# Reading the interface between a minibinder and BfpH

A helical valine stood out in this site on BfpH, a protein from Roseobacteraceae, because the second and third helices of a 73-residue minibinder both rested against it. All structures and binding effects described here were inferred by computation, not observed in experiments.

Target sequence: MLSLVTAACIGQAAAAYNIDPVVIAAIMRTEGGTVGQYTENTNGTRDLGPMQINDDVWVGEVADHFFRGNERLAERELLNNGCFNVRAGAWILRRNIDLSDGDVLEGVGRYHSWTVRHKERYKGAFMRSIRSITGISRN

Starting binder: MKIFSKEEEKESESELKEAIKKNSDPNKAFFKLLKKFVRERKKNGESEDDIIDFTFFFSRVYMRVLKKYLKDN

Co-folded model of the target and the binder:
């Protein structure tokens, strides 16, 4: 039951949460995640799929919001459903932007980490992804 | 911070609507058109900061066009 990310679902996630689709695409490139796969963290938690959504931090909230509290289904969908993973990632990003008083770049940093050093490093990686996706850093 | 006029917004909206109608994948059409305009702006000597500002502006216009496209289709 592996469902890949499509360009249409990136646009749909952007529309659902009023986030520029360039921002979502750049996060996906920065994270480098893959549908059906996860990255294991040193603390034993896992970052799931294209948007690298942490299971310990987010599975419960995703379950409550999208799946009537069903955490097993939420985890399965985050891992194996690429368009849902992107939609959930956009939902998380919107919350971080709102917590940052609408500051998109600050929200992007906080998507990764609230620790200042990690947050600022991530913002730099994100801007490099923006430049790559758009071709600014070429020619 | 570069500011984009209502006229620029309407022109961008029109170009995006036409590109989407020609392509079955609207997000792919958007990125292709964005890359084209970024290349042109670089050739015209625009600063990297101004081009980044344009990127976010163009993406915001696209989000509005896409919402209408999805509602109509």
């Amino acid at each position: 039951m592996l469902s890949l990310v499509t360009a249409a679902c990136i646009g749909q996630a952007a529309a659902a949460y009023n986030i520029d689709p360039v921002v979502i695409a750049a996060i996906m490139r920065t994270e480098g995640g893959t549908v059906g796969q996860y990255t294991e963290n040193t603390n034993g938690t896992r970052d799931l799929g294209p948007m690298q959504i942490n299971d310990d931090v987010w599975v419960g909230e995703v379950a409550d919001h999208f799946f009537r509290g069903n955490e097993r289904l939420a985890e399965r969908e985050l891992l194996n459903n690429g368009c849902f993973n992107v939609r959930a990632g956009a939902w998380i990003l919107r919350r971080n932007i709102d917590l940052s008083d609408g500051d998109v770049l600050e929200g992007v940093g906080r998507y990764h980490s609230w620790t200042v050093r990690h947050k600022e490093r991530y913002k730099g990686a994100f801007m490099r992804s923006i430049r790559s996706i758009t071709g600014i850093s070429r020619n | 911070m570069k500011i984009f006029s209502k006229e620029e917004e309407k022109e961008s909206e029109s170009e995006l609507k036409e590109a989407i109608k020609k392509n079955s994948d609207p997000n792919k059409a958007f990125f292709k058109l964005l890359k084209k305009f970024v290349r042109e702006r670089k050739k015209n000597g625009e600063s990297e900061d101004d081009i980044i500002d344009f990127t976010f502006f163009f993406s915001r216009v696209y989000m509005r066009v896409l919402k209408k496209y999805l509602k109509d289709n």

That valine was target V22. Each mutant of the binder was compared with the parent sequence, meaning the best design up to that point.

## 1. D25V and E48Y

Binder D25, in a loop, grazed target A7 and A8, while E48, on helix 3, formed a salt bridge with target R131 and lay against I136. Predicted affinity fell with the two replacements, and the mutant could not be placed reliably. Losing the charge pair may have mattered, but neither change was tested alone.

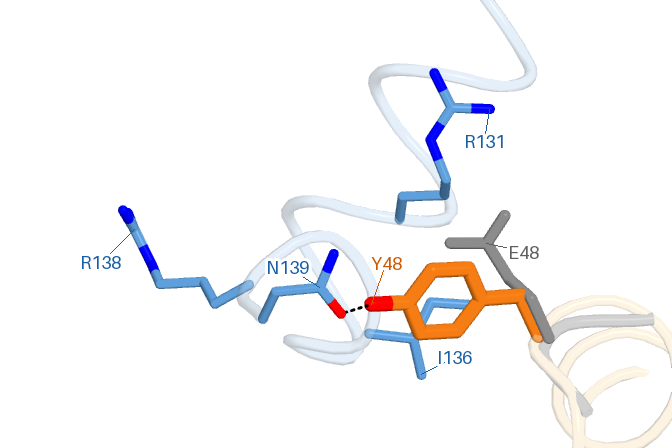
E48Y near target R131, I136, R138 and N139, with the old side chain gray, the new one orange and target residues blue. In every panel, a dashed line is a polar contact in that particular model; the description keeps to bonds found in a majority of the models.

## 2. S59V

S59, on binder helix 3, sat against target D20 and V22 and hydrogen-bonded to the V22 backbone. Valine was predicted to destabilize the complex. No dependable pose emerged, but a branched side chain without a hydroxyl probably suited this close, partly polar contact poorly.

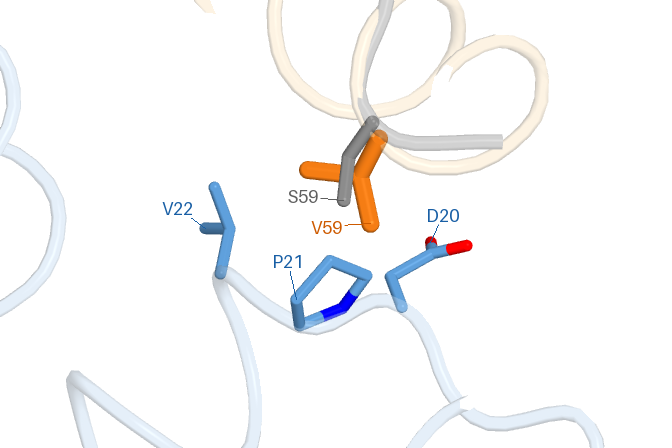
S59V, overlaid on the earlier design's pose, with target D20, P21 and V22.

## 3. E48R

This replacement reversed the charge of binder E48, the neighbor of target R131 and I136. By the model, the mutant was less likely to bind. Its placement was uncertain, although the loss of an acid near target R131 would fit both this result and the tyrosine mutant.

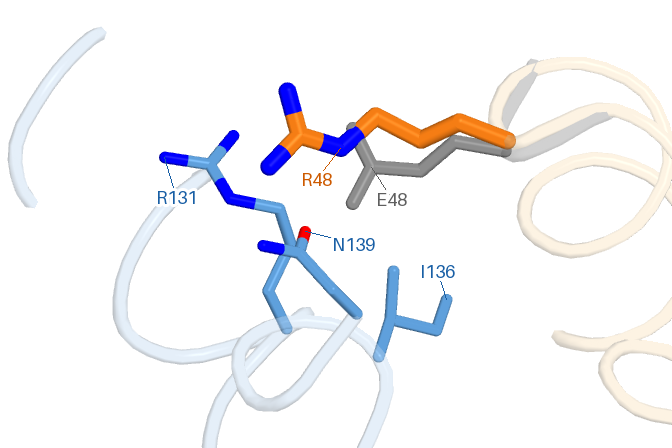
E48R with target R131, I136 and N139.

## 4. N27T

N27, on binder helix 2, touched target A7 and hydrogen-bonded to its backbone. With threonine, predicted affinity rose sharply, and the mutant became the parent sequence.

T27 gave up that bond but covered both A7 and G11 of the target. Binder F31 also reached target P21, while binder K42 lost a backbone bond to target R138. Alanine and glycine leave a flat patch on a helix, and threonine's methyl group plausibly fitted it well.

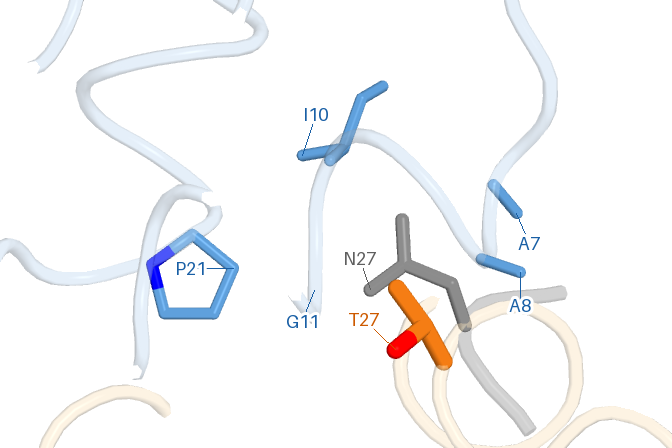
N27T with target A7, A8, I10, G11 and P21.

## 5. T27S and M63R

Binder T27 covered target A7 and G11, and M63, on helix 3, lay against target N18 and I19. Together, the replacements were predicted to destabilize the complex severely.

S27 regained the A7 backbone bond but lost G11. R63 added a bond to the target N18 backbone and a salt bridge with D20, while binder F31 slipped off target P21 and V22. The new polar contacts apparently could not repay the lost packing, though either replacement could have been responsible.

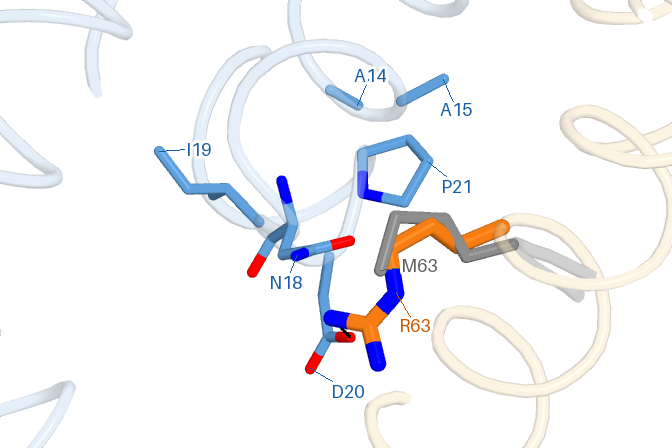
M63R with target A14, A15, N18, I19, D20 and P21.

## 6. K35W

K35, on binder helix 2, leaned on target T134. Tryptophan made binding far less likely in the model. It kept that contact and even hydrogen-bonded to the target I133 backbone, but binder F31 lost target P21. The bulky ring may have disturbed packing one helical turn away.

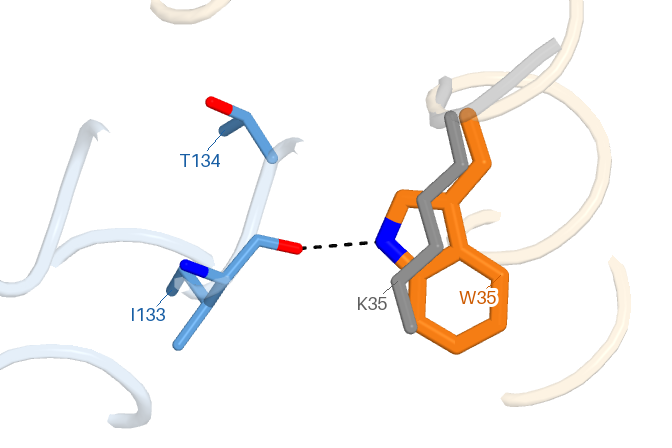
K35W with target I133 and T134.

## 7. F30A

The ring of F30, on binder helix 2, rested on target P21 and V22. Predicted affinity fell steeply with alanine, which made no lasting contact with the target. Removing the ring probably left this hydrophobic patch poorly covered.

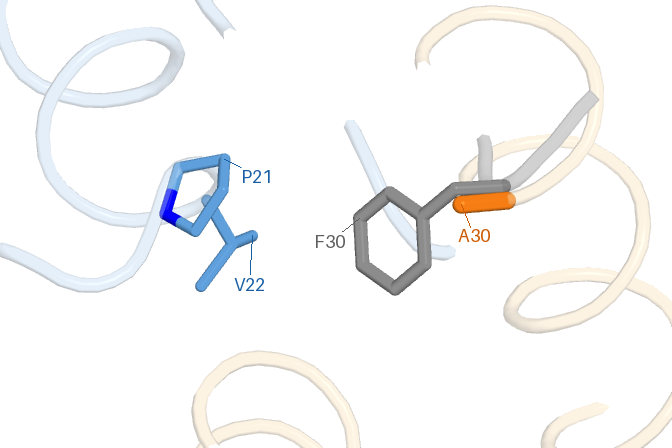
F30A with target P21 and V22.

## 8. K42Y

K42, on binder helix 2, hydrogen-bonded to the backbone of target G135 and I136 and lay along I136. The replacement was predicted to destabilize the complex. Tyrosine only brushed I136, and binder K35 and V38 lost touch with target T134 and I136, respectively. A flexible lysine seemed better able to reach this loop's carbonyls.

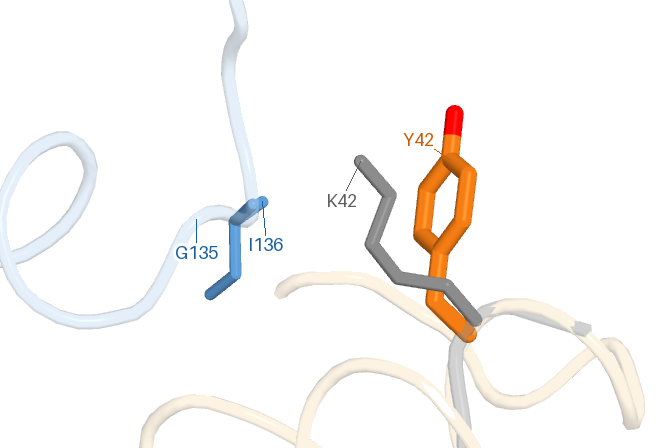
K42Y with target G135 and I136.

## 9. K35R and T55V

Binder K35 touched target T134, while T55, on helix 3, touched both V22 and T134. The pair was predicted to stabilize the complex and was carried forward.

Both new residues kept the same partners, and binder L34 lost target T134, so the contacts offered no clear explanation. Valine may have suited the nonpolar surroundings better than threonine, but its contribution could not be separated from arginine's.

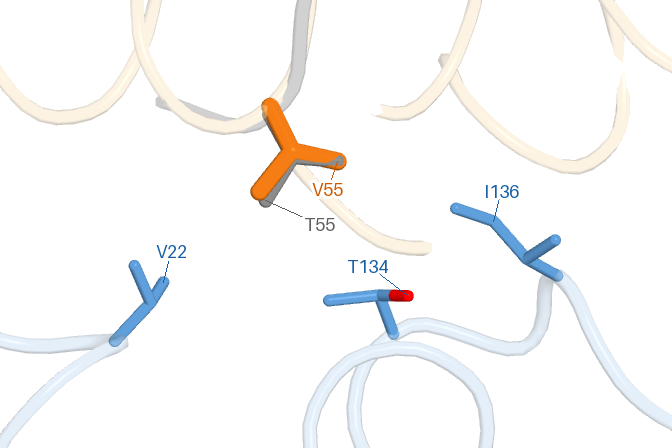
T55V with target V22, T134 and I136.

## 10. L66M

L66, on binder helix 3, covered target G11. The methionine mutant was less likely to bind, by the model. M66 found no steady partner, and binder S59 lost its packing against target V22. Branched leucine perhaps filled the space over glycine better than a more mobile chain.

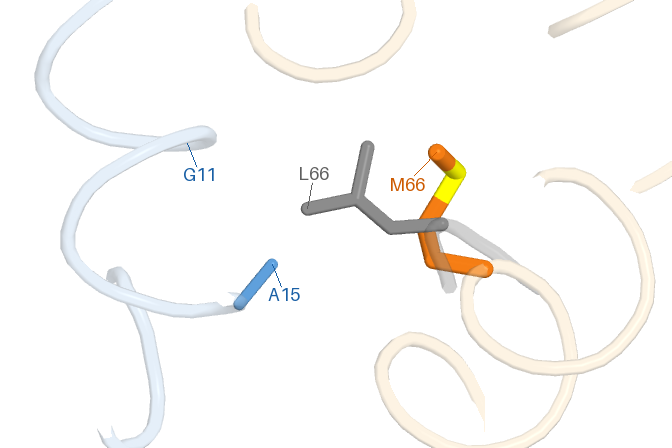
L66M with target G11 and A15.

## 11. F30L

Here leucine replaced the binder ring that lay over target P21 and V22. A large fall in predicted affinity followed. L30 held only P21, and binder T27, F31 and F56 lost target G11, P21 and V22, respectively. Taken with the alanine mutant, this suggested that phenylalanine's size and shape mattered beyond hydrophobicity alone.

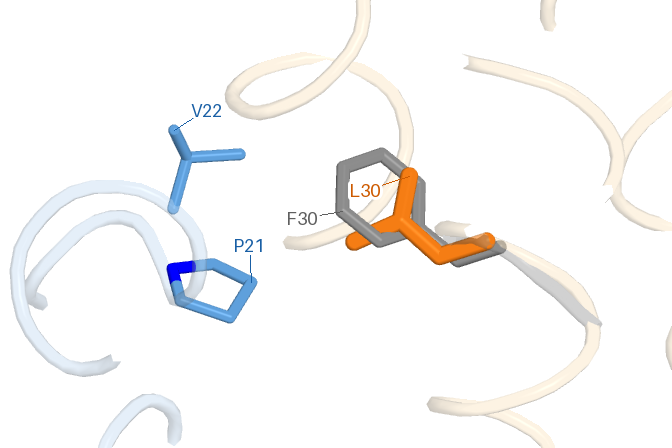
F30L with target P21 and V22.

## 12. K42T and I52W

Binder K42 bonded to the target backbone at G135 and I136, and I52, on helix 3, rested on target M127 and R131. The model made this mutant much less likely to bind.

T42 lost steady contact, W52 shifted to target I130 and I136, and binder V55 came away from target V22 and T134. Missing backbone bonds, crowding by tryptophan, or both could have caused the decline.

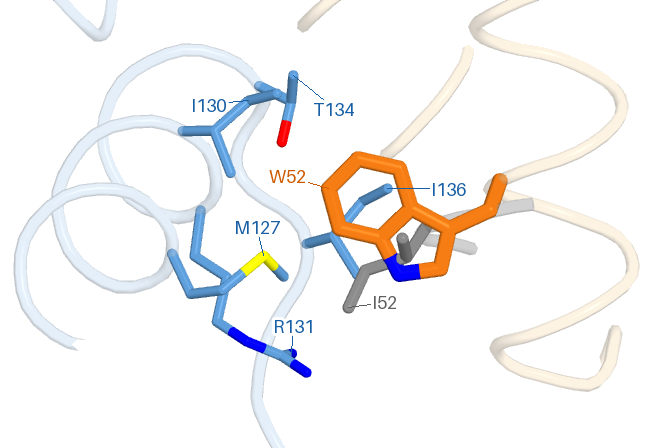
I52W with target M127, I130, R131, T134 and I136.

## 13. M63L

In the parent sequence, binder M63 touched target A14, N18 and I19. Predicted affinity rose with leucine, and the replacement was kept. L63 had the same neighbors, while binder R60 gained a salt bridge with target D20 and binder F30 lost target P21. Leucine's compact shape may have seated helix 3 more favorably.

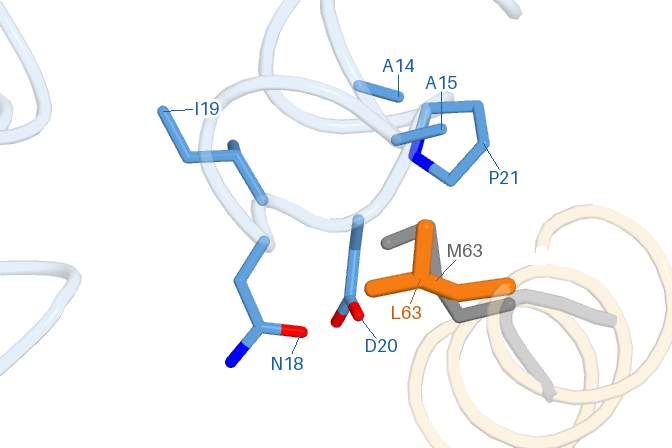
M63L with target A14, A15, N18, I19, D20 and P21.

## 14. S12A

S12, on binder helix 1, had no persistent contact with the target. Alanine left predicted affinity essentially unchanged and was not retained. It too stayed clear of the interface, which probably explained the result.

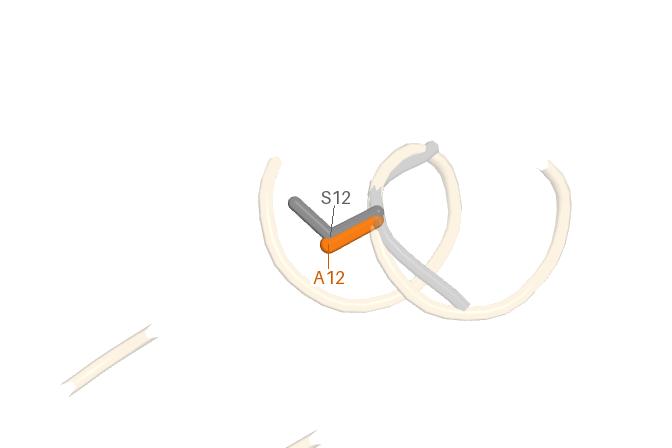
S12A, with no target residue near enough to draw.

## 15. I51T

I51, on binder helix 3, lay against target I136. By the model, the mutant was about as likely to bind as the parent sequence, which stayed in place. Threonine kept the contact, suggesting some tolerance for a smaller, more polar side chain.

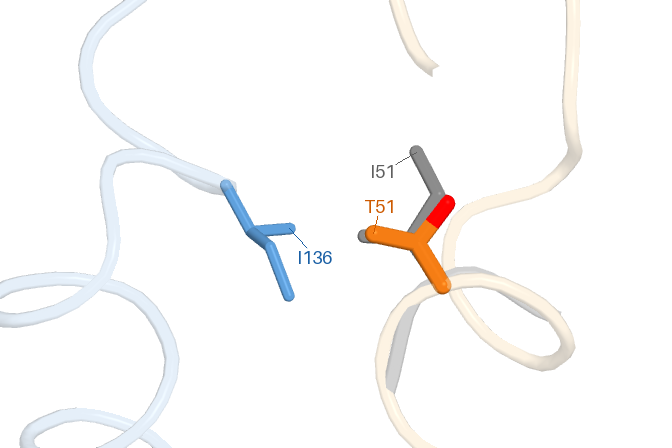
I51T with target I136.

## 16. K68E

This replacement reversed the charge of binder K68, a helix 3 residue with no regular target partner. The complex was predicted to be about equally stable, and lysine was kept. Glutamate did not engage the target either, so charge here presumably mattered little.

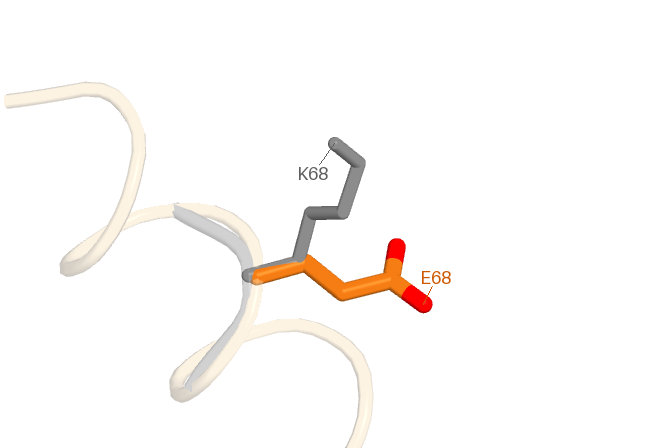
K68E, with no target residue within drawing distance.

## What the predictions favored

The best design came from mutant 13 and carried N27T, K35R, T55V and M63L. Its predicted affinity was far above that of the start, and its interface was modelled with confidence.

Final binder: MKIFSKEEEKESESELKEAIKKNSDPTKAFFKLLRKFVRERKKNGESEDDIIDFVFFFSRVYLRVLKKYLKDN

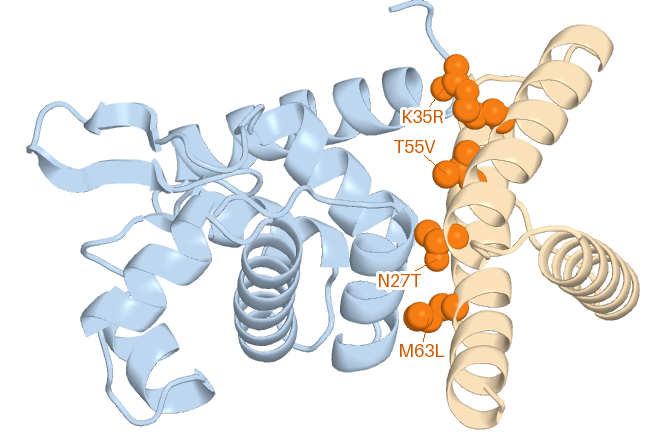
The final complex, with the target pale blue, the binder pale orange and side chains that differ from the start as orange spheres.

The predictions favored close nonpolar packing around target P21 and V22, supplied by binder F30, F31, V55 and F56. Of these, only F30 was tested alone, and neither smaller residue could stand in for it. Along the target stretch from A7 to I19, the preferred binder residues were compact and branched: threonine at 27 and leucine at 63 and 66.

Among polar binder positions, the model favored serine at 59 against the target V22 backbone and lysine at 42 for the loop at G135 and I136. It also preferred glutamate at 48, although the salt bridge to target R131 was absent from the final structure. Binder R35 was supported only together with V55, while positions 12, 51 and 68 tolerated the replacements tried.

The predictions argued against tryptophan at binder position 35, tyrosine at 42, arginine at 48 and valine at 59. More broadly, they discouraged trading packing for extra hydrogen bonds, since several mutants gained such bonds, lost contact with target G11, P21 or V22, and fell in predicted affinity.